Scientist: The target is ubiquitinyl hydrolase 1 from Eptatretus burgeri, possibly just one domain of it: MLQEITLYPDKHGCVHDLLEECKKTVTLSENGSGKLRLLEIVSYKIIGIRQEDELLECLNSATSRTYRIEEVPLDQVEMDKDQEMLVPVAHFHKEVFGTFGIPFLLRMCQDEPFREVARRIQMMFNVPDKEFEKFKFTIVMMGRPQYIKEDEYIVDLKDFEPQPGGMVQTRPWLGLDHFNKAPKRSRYPYLEKAIKIHN

The starting binder is a nanobody, numbered sequentially along its chain: QVQLQESGGGLVQAGGSLRLSCAGSGRMDDIKVMAWFRQAPGKEREFVSSINFKSGKIVYRDSVKGRFTIARDNAANAVYLQMNSLKPEDTAVYYCAARENRGTLDYWGQGTQVTVSS

Computed backbone of the complex, before any changes:
Amino acid sequence: MLQEITLYPDKHGCVHDLLEECKKTVTLSENGSGKLRLLEIVSYKIIGIRQEDELLECLNSATSRTYRIEEVPLDQVEMDKDQEMLVPVAHFHKEVFGTFGIPFLLRMCQDEPFREVARRIQMMFNVPDKEFEKFKFTIVMMGRPQYIKEDEYIVDLKDFEPQPGGMVQTRPWLGLDHFNKAPKRSRYPYLEKAIKIHN
Amino acid sequence: QVQLQESGGGLVQAGGSLRLSCAGSGRMDDIKVMAWFRQAPGKEREFVSSINFKSGKIVYRDSVKGRFTIARDNAANAVYLQMNSLKPEDTAVYYCAARENRGTLDYWGQGTQVTVSS
């Protein structure tokens, strides 16, 4: 569930301090990890997880930035970095620059058949089979989508690694190409900014 | 170039066993993964098993785990699929595939028919 809270951390504190303050305000899952993470979001895409030792005053305050706090899923707490990767996932329809909705992080395993990845996504959002058949999946790098042959792709984590020596901020992401079912006039119940930082 | 040839398919009674082989020829040094897929009439092609030549990691589709075993042969230019406790739902054309480039299965065999009678 997405909810908006207002926190007033000391700007000289770090991300860890912000997360600990958030724990006092929200209820964590009974059997969850008990860990929170701070996501930085631009244009409906997760561009990074803020490190807990980062100073709050160093966070980008541009109005185009949204920060989201979420509980870390159990399967993402301790990952084998040689065999697993957190892959940012975003929604679009036909045009990769027209992203929408709520982006998320997905654990992907080396050599996993992609059909299993797709099924986890379907179950995560409880999408009926008939509707999900219309979804297409892409690996997006530098604004260029490469459509995945779902029945044939075996996950290769190198496909989601940033290019060496290049544009670090253009990390590949998994694109979900599907209709945005919300009418143009309706608003999503989520908020673009969850946290304000005061001097 | 890489060429893949499947063999070992046939008709077998439910509960029986078959061993499929996939022989590779050509430039096998660059192959990173070999895999088995299957396709039943009127259904989509589905993953069965894979073996990563660098790490040795093996992956199975859940429905065949414990019944099927993938392994490399001694020459490292081929793989086989030992299929035990076969069920009618395992009836399909079985395809061998190999990956050289990232993310894609670049080479496919022509397939071998497996038919499991009840």
């Amino acid at each position: 569930m997405l909810q908006e809270i207002t926190l007033y951390p000391d700007k000289h504190g770090c991300v860890h301090d912000l997360l600990e303050e958030c724990k006092k305000t929200v209820t964590l899952s009974e059997n969850g990890s008990g860990k929170l993470r701070l996501l930085e979001i631009v244009s409906y895409k997760i561009i990074g997880i803020r490190q807990e030792d980062e100073l709050l005053e160093c966070l980008n305050s541009a109005t185009s930035r949204t920060y989201r706090i979420e509980e870390v899923p159990l399967d993402q707490v301790e990952m084998d970095k040689d065999q697993e990767m957190l892959v940012p996932v975003a929604h679009f329809h036909k045009e990769v620059f027209g992203t929408f909705g709520i982006p998320f992080l997905l654990r992907m395993c080396q050599d996993e058949p992609f059909r299993e990845v797709a099924r986890r996504i379907q179950m995560m959002f409880n999408v009926p089979d008939k509707e999900f058949e219309k979804f297409k999946f892409t690996i997006v790098m530098m604004g260029r989508p490469q459509y995945i042959k779902e029945d044939e792709y075996i996950v290769d984590l190198k496909d989601f690694e940033p290019q060496p020596g290049g544009m670090v901020q253009t990390r590949p992401w998994l694109g979900l190409d599907h209709f945005n079912k919300a009418p143009k006039r309706s608003r999503y119940p989520y908020l673009e900014k969850a946290i304000k930082i005061h001097n | 170039q890489v060429q893949l040839q499947e063999s070992g398919g046939g008709l077998v009674q439910a509960g029986g066993s078959l061993r499929l082989s996939c022989a590779g020829s050509g430039r096998m040094d660059d192959i990173k993964v070999m895999a088995w897929f299957r396709q039943a009439p009127g259904k989509e092609r589905e993953f069965v098993s894979s073996i990563n030549f660098k790490s040795g990691k093996i992956v199975y589709r859940d429905s065949v785990k414990g019944r099927f075993t993938i392994a490399r042969d001694n020459a490292a230019n081929a793989v086989y699929l030992q299929m035990n406790s076969l069920k009618p739902e395992d009836t399909a054309v079985y395809y061998c595939a190999a990956r050289e480039n990232r993310g894609t299965l670049d080479y496919w065999g022509q397939g071998t028919q497996v038919t499991v009678s009840s």

Where does it sit?

Colleague: On a largely acidic patch, where target D111, D151, E152, D156 and D159 accompany the nonpolar P113, I139, I148 and I154 and the aromatic Y153. All structures and binding outcomes here are computed, not measured.

Scientist: With the starting design as our reference, would you expect S55N/L105I to help it engage the target?

Colleague: No, it should hinder engagement. In the reference, binder S55 in CDR2 grazes target D111, and binder L105 in CDR3 rests against target E152. Isoleucine branches closer to the backbone and may fit less well, but the variant has no reliable placement, and either replacement could be responsible.

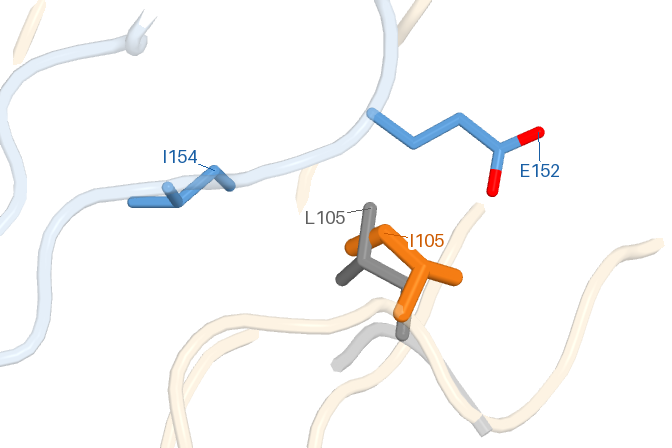
L105I beside target E152 and I154, with the old side chain gray, the new one orange and target residues blue. The close-ups each come from a single predicted structure, whose polar contacts are dashed; some don't hold up in repeat predictions, and the text doesn't count them.

Scientist: Does R99P/R102L give the target a stronger partner than the reference?

Colleague: No, a far weaker one is predicted. Both CDR3 arginines form salt bridges, R99 with target D111 and R102 with target D159. Binder R99 also hydrogen-bonds to the target's I154 backbone. Losing both charges against an acidic surface, while proline constrains the loop, may explain why no convincing pose emerges.

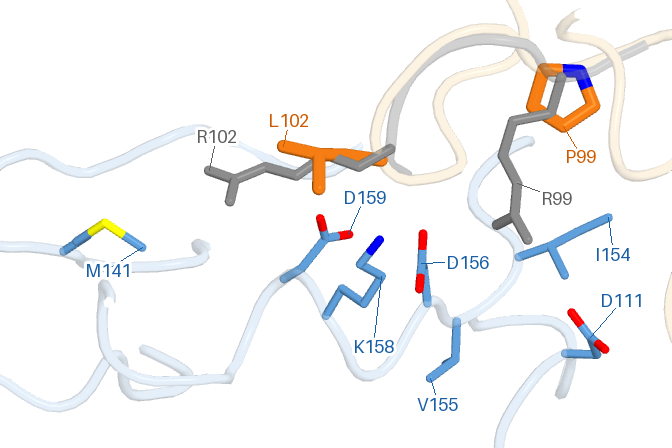
R99P/R102L laid onto the reference pose, near target D111, I154 and D159.

Scientist: Does R99T/L105F disrupt association with the target?

Colleague: Yes, severely in the prediction, which leaves the pose uncertain. Threonine cannot reproduce binder R99's salt bridge to target D111, and phenylalanine puts a rigid ring where leucine meets target E152. This step doesn't separate the two effects.

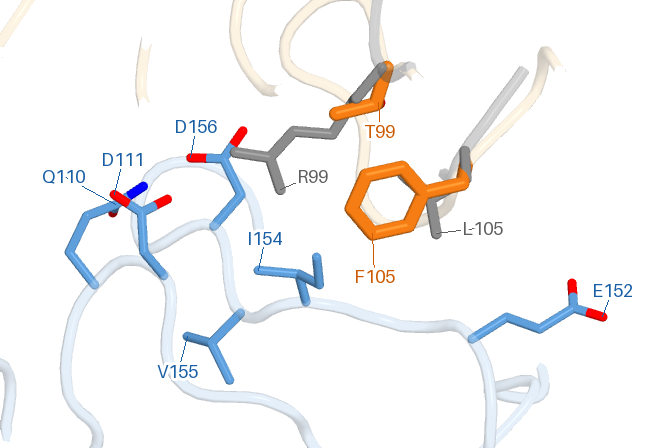
R99T/L105F laid onto the reference pose, near target D111, E152 and I154.

Scientist: Would you expect K32R/G103L to help engagement?

Colleague: No, it should hinder it greatly. Binder K32 in CDR1 lies near target K158, and arginine keeps that like charge. Binder G103 in CDR3 skims target Y153, I154, D156 and D159, so leucine may crowd the site, though there is no dependable pose to confirm it.

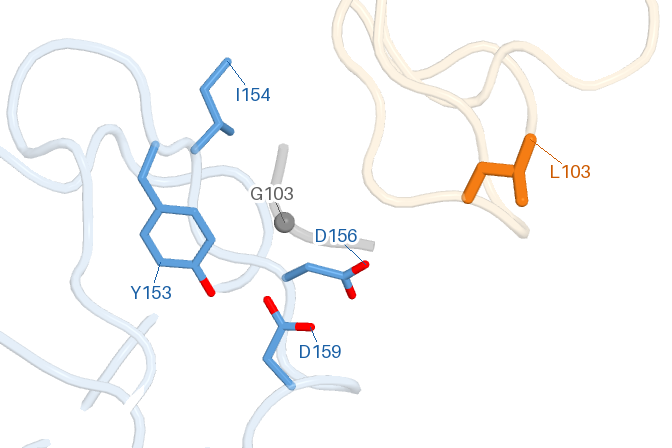
G103L laid onto the reference pose, near target Y153, I154, D156 and D159.

Scientist: Does R102K alone make a stronger partner?

Colleague: No, a much weaker one is expected, with no settled placement. Lysine keeps the positive charge, so charge alone doesn't account for arginine's fit against target D159. Side-chain geometry or its influence on the loop may matter.

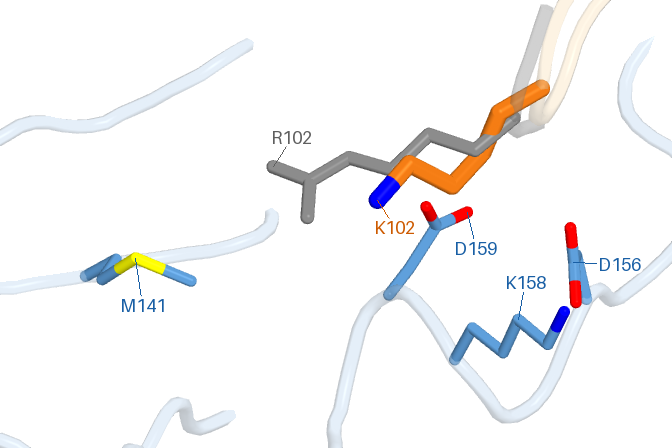
R102K with target D156, K158 and D159.

Scientist: Does R102Y/G103V disrupt association?

Colleague: Yes, modelled association suffers badly, and the binder's position becomes unclear. Tyrosine gives up the salt bridge to target D159, while valine adds a branched side chain where glycine approaches target Y153 and I154. Either could unsettle CDR3.

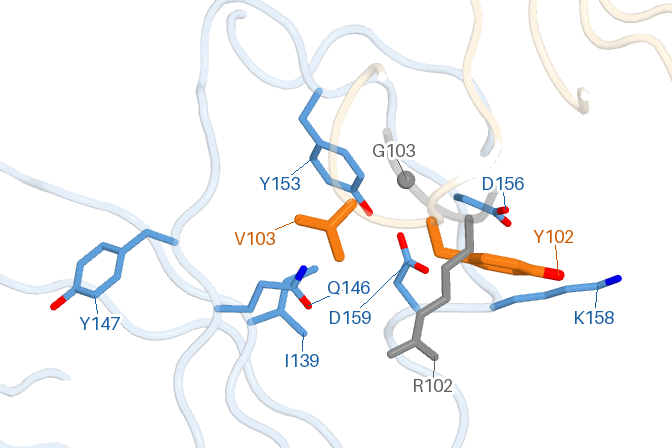
R102Y/G103V with target Y153, D156 and D159.

Scientist: Should R102H/L105N help the binder engage?

Colleague: No, it is expected to hinder engagement sharply. Histidine, shorter and mostly neutral, is unlikely to keep the bridge to target D159, and asparagine replaces leucine's nonpolar surface against target E152. Without a trustworthy pose, both explanations are inferences.

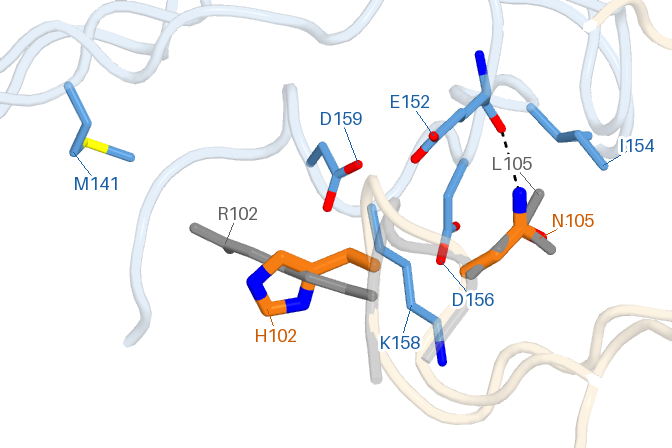
R102H/L105N with target E152, I154 and D159.

Scientist: Could V33E/N52F give the target a stronger partner?

Colleague: No, a far weaker one in the prediction, and its docking is unresolved. Binder V33 in CDR1 lightly contacts target D111, to which binder N52 in CDR2 hydrogen-bonds. Glutamate probably repels that aspartate, and phenylalanine's side chain cannot supply the bond.

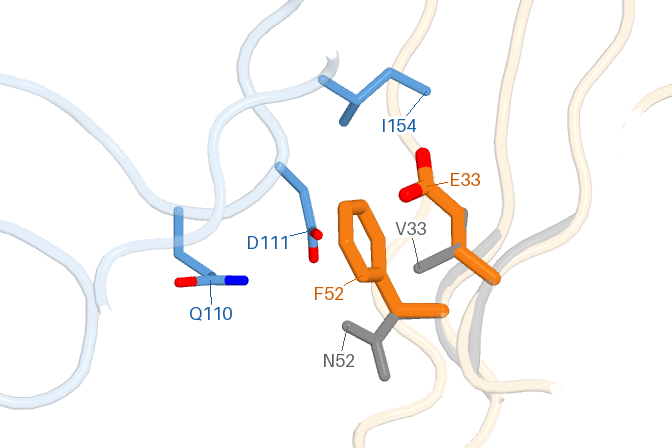
V33E/N52F laid onto the reference pose, near target Q110, D111 and I154.

Scientist: Does G103K disrupt association?

Colleague: Yes, a large disruption is predicted, with no clear binding arrangement. Lysine might seem suited to nearby target D156 and D159, but this single replacement suggests that glycine's smallness or backbone freedom matters more than added charge.

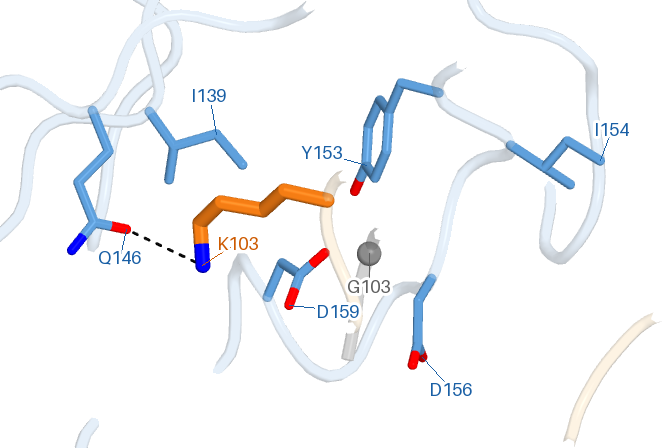
G103K with target Y153, I154, D156 and D159.

Scientist: Would you expect S50G/R99I to help?

Colleague: No, it should hinder engagement considerably. Binder S50 only brushes target D111 and I154, though glycine could loosen CDR2. Isoleucine forfeits binder R99's polar bonds to those same residues. The variant can't be placed reliably, so the cause stays open.

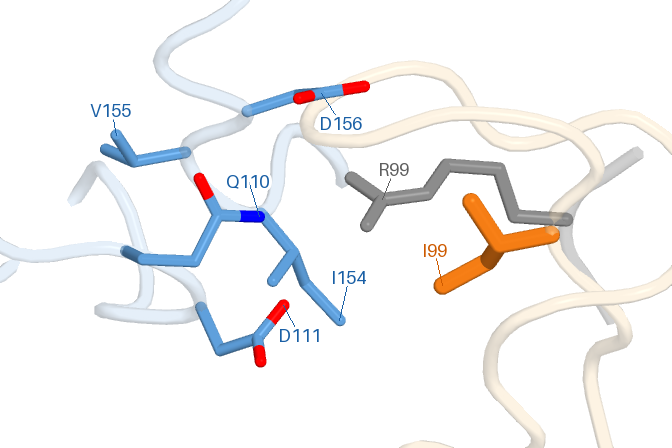
R99I laid onto the reference pose, near target D111, I154 and D156.

Scientist: Could D29S/V33L give the target a stronger partner?

Colleague: Yes, a far stronger one is predicted, and it becomes the reference. Binder position 29 has no consistent contact before or after. Binder L33 reaches further than valine, settling against target D111 and I154. Backbone hydrogen bonds also appear from binder G103 to target I154 and from binder L105 to target E152, although binder F37 leaves E152. The contacts point to leucine filling space better, but D29S also removes a negative charge from a binder facing an acidic site.

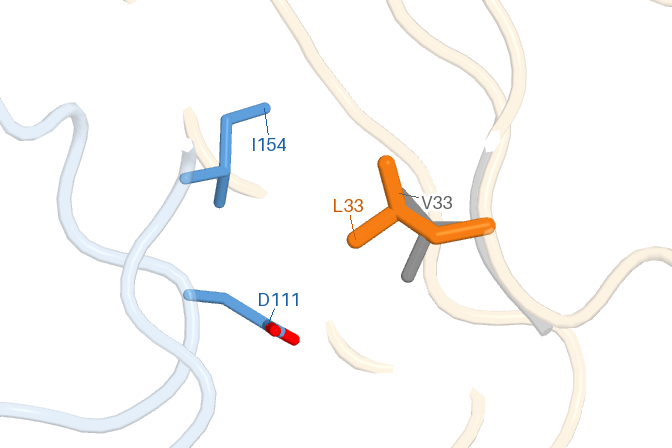
V33L with target D111 and I154.

Scientist: Does T104N disrupt association?

Colleague: No, predicted association is about the same, so the reference stays. Binder T104 grazes target E152 and Y153, whereas asparagine makes no lasting contact. Both new backbone bonds disappear, as does binder L105's packing against target E152. Binder F37 and R102 gain contacts with target E152 and K158 respectively, perhaps compensating.

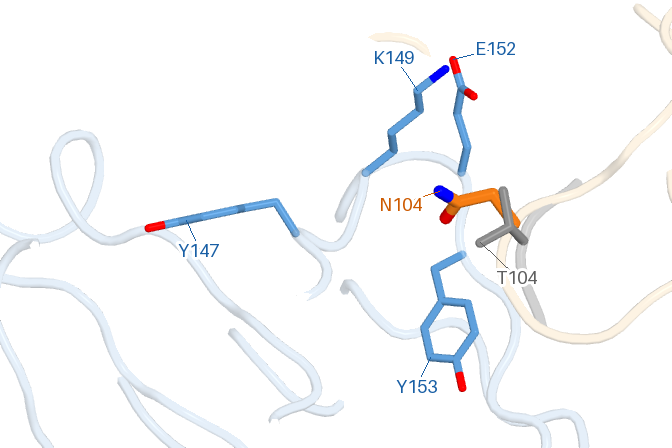
T104N with target Y147, E152 and Y153.

Scientist: Would you expect R102G to help engagement?

Colleague: Yes, it should help, and it is carried into the reference. The salt bridge to target D159 goes, but the glycine backbone hydrogen-bonds to target D156. The gain comes despite binder L33 leaving target D111 and binder K54 nearing the like-charged target K158. Glycine may permit a loop shape that lysine doesn't, though lysine's result comes from an earlier reference.

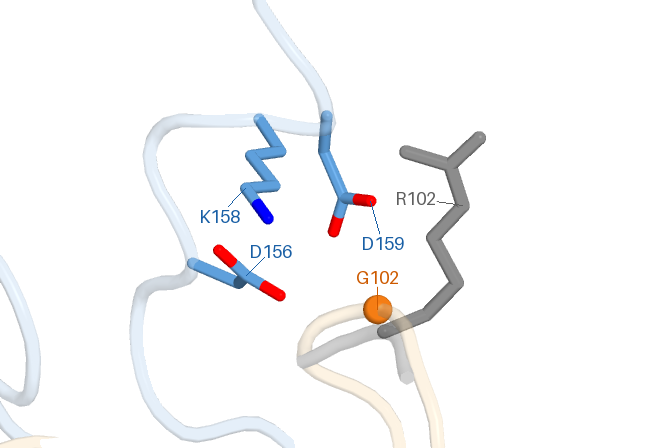
R102G with target D156, K158 and D159.

Scientist: Does G102R/G103P make a stronger partner than this reference?

Colleague: No, a far weaker one is computed. The restored arginine finds no stable contact, and the bond to target D156 is lost. Proline lies against target Q146 and Y153 but lacks an amide hydrogen, and binder G103's backbone bonds to target I154 and D159 vanish. So do binder L105's backbone bond to target E152 and binder R45's salt bridge to target D151.

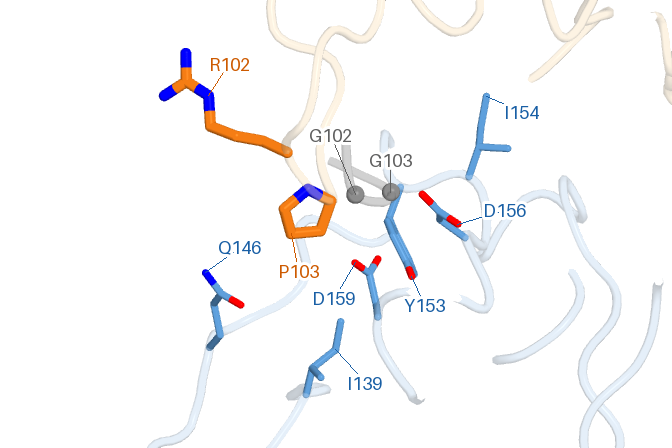
G102R/G103P with target Q146, Y153, I154 and D156.

Scientist: Does R99Q/G103P disrupt association?

Colleague: Yes, heavily, according to the prediction. Glutamine loses the bridge to target D111 and only skims target Y153 and I154. Proline touches target I139, Q146 and Y153, yet the backbone bonds from binder positions 102, 103 and 105 disappear again. With proline common to both steps, its extra packing looks like a poor trade for those bonds.

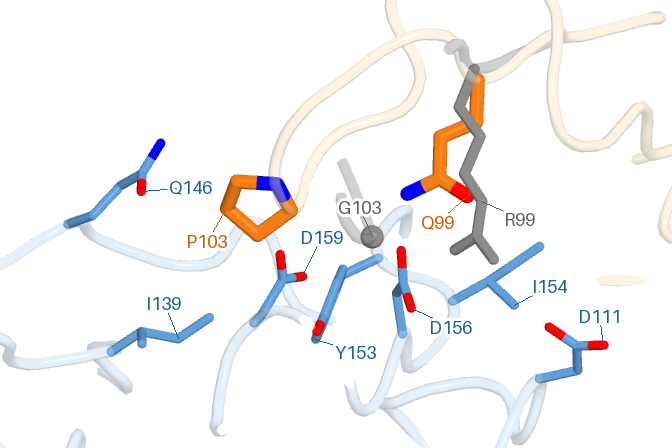
R99Q/G103P with target D111, I139, Q146, Y153 and I154.

Scientist: Should R99A/T104F help the binder engage?

Colleague: Yes, it is expected to help, and both replacements join the reference. Alanine gives up the bonds to target D111 and I154, but phenylalanine nestles against target I139, Q146, I148 and Y153, where threonine offers little. Covering that largely nonpolar patch plausibly outweighs the losses, which include binder G102's bond to target D156. Neither replacement is isolated, but binder R99 is evidently dispensable in this setting.

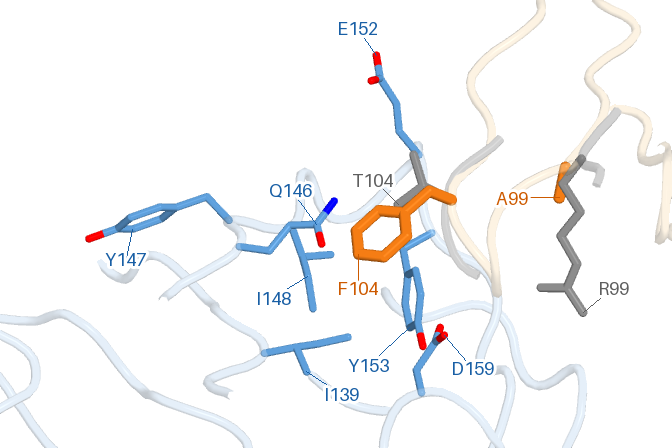
R99A/T104F with target I139, Q146, I148 and Y153.

Scientist: Does N52P give the target a stronger partner?

Colleague: No, a weaker one is predicted. Asparagine hydrogen-bonds to target D111, which proline only brushes. Binder K57 gains a backbone bond to that aspartate but loses its packing there and its hydrogen bonds to target Q83 and Q110, suggesting that the disturbance spreads along CDR2.

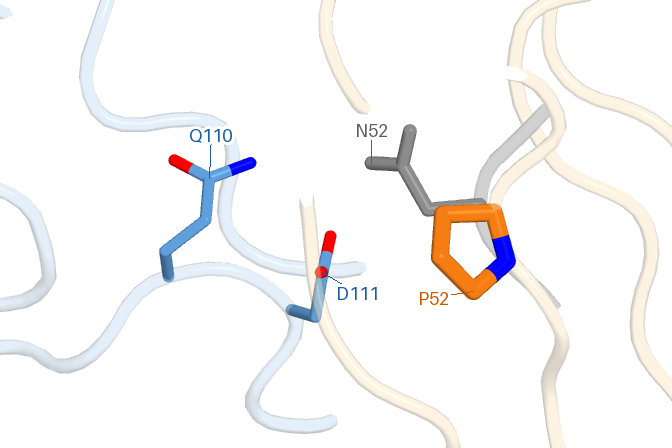
N52P with target Q110 and D111.

Scientist: Which design comes out best overall?

Colleague: The one carrying D29S/V33L/R99A/R102G/T104F, predicted to be far better than the start, with a confidently modelled interface: QVQLQESGGGLVQAGGSLRLSCAGSGRMSDIKLMAWFRQAPGKEREFVSSINFKSGKIVYRDSVKGRFTIARDNAANAVYLQMNSLKPEDTAVYYCAAAENGGFLDYWGQGTQVTVSS

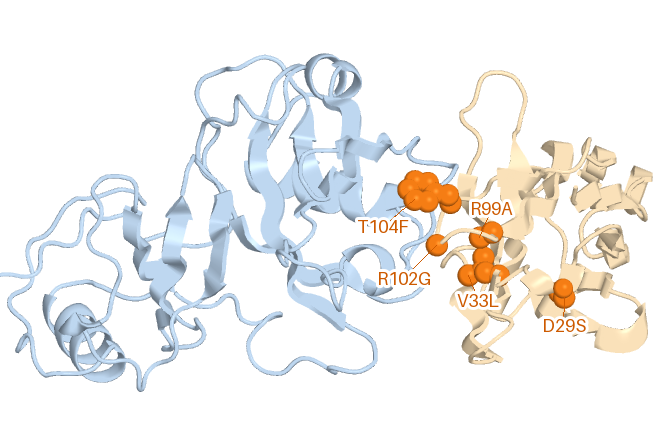
The final complex, with the target pale blue, the binder pale orange and side chains that differ from the start as orange spheres.

Scientist: So what does this target want from a binder?

Colleague: The predictions favor a CDR3 that lies close enough to bond through its backbone. That means glycine at binder 102 and 103, with G103 bonding to target I154 and D159, and leucine at binder 105 against target E152 and I154. They favor an aromatic ring at binder 104 over target I139, Q146, I148 and Y153, at least alongside alanine at binder 99.

Around that loop, nonpolar binder L33 and F47 cover target I154. Polar binder N52 bonds to target D111, and binder K57 to target Q83 and Q110. In the framework, E44 pairs with target R115 and R45 with target D151 and E152, while binder F37 and W108 add packing, though no step tests these positions.

The predictions argue against bulk or proline at binder 103 and against losing the hydrogen bond at binder 52. More tentatively, since the replacements come in pairs, they disfavor an acid at binder 33 or replacing binder L105. Although the site is acidic, they ultimately favor close backbone fit and nonpolar packing over keeping the arginines in CDR3.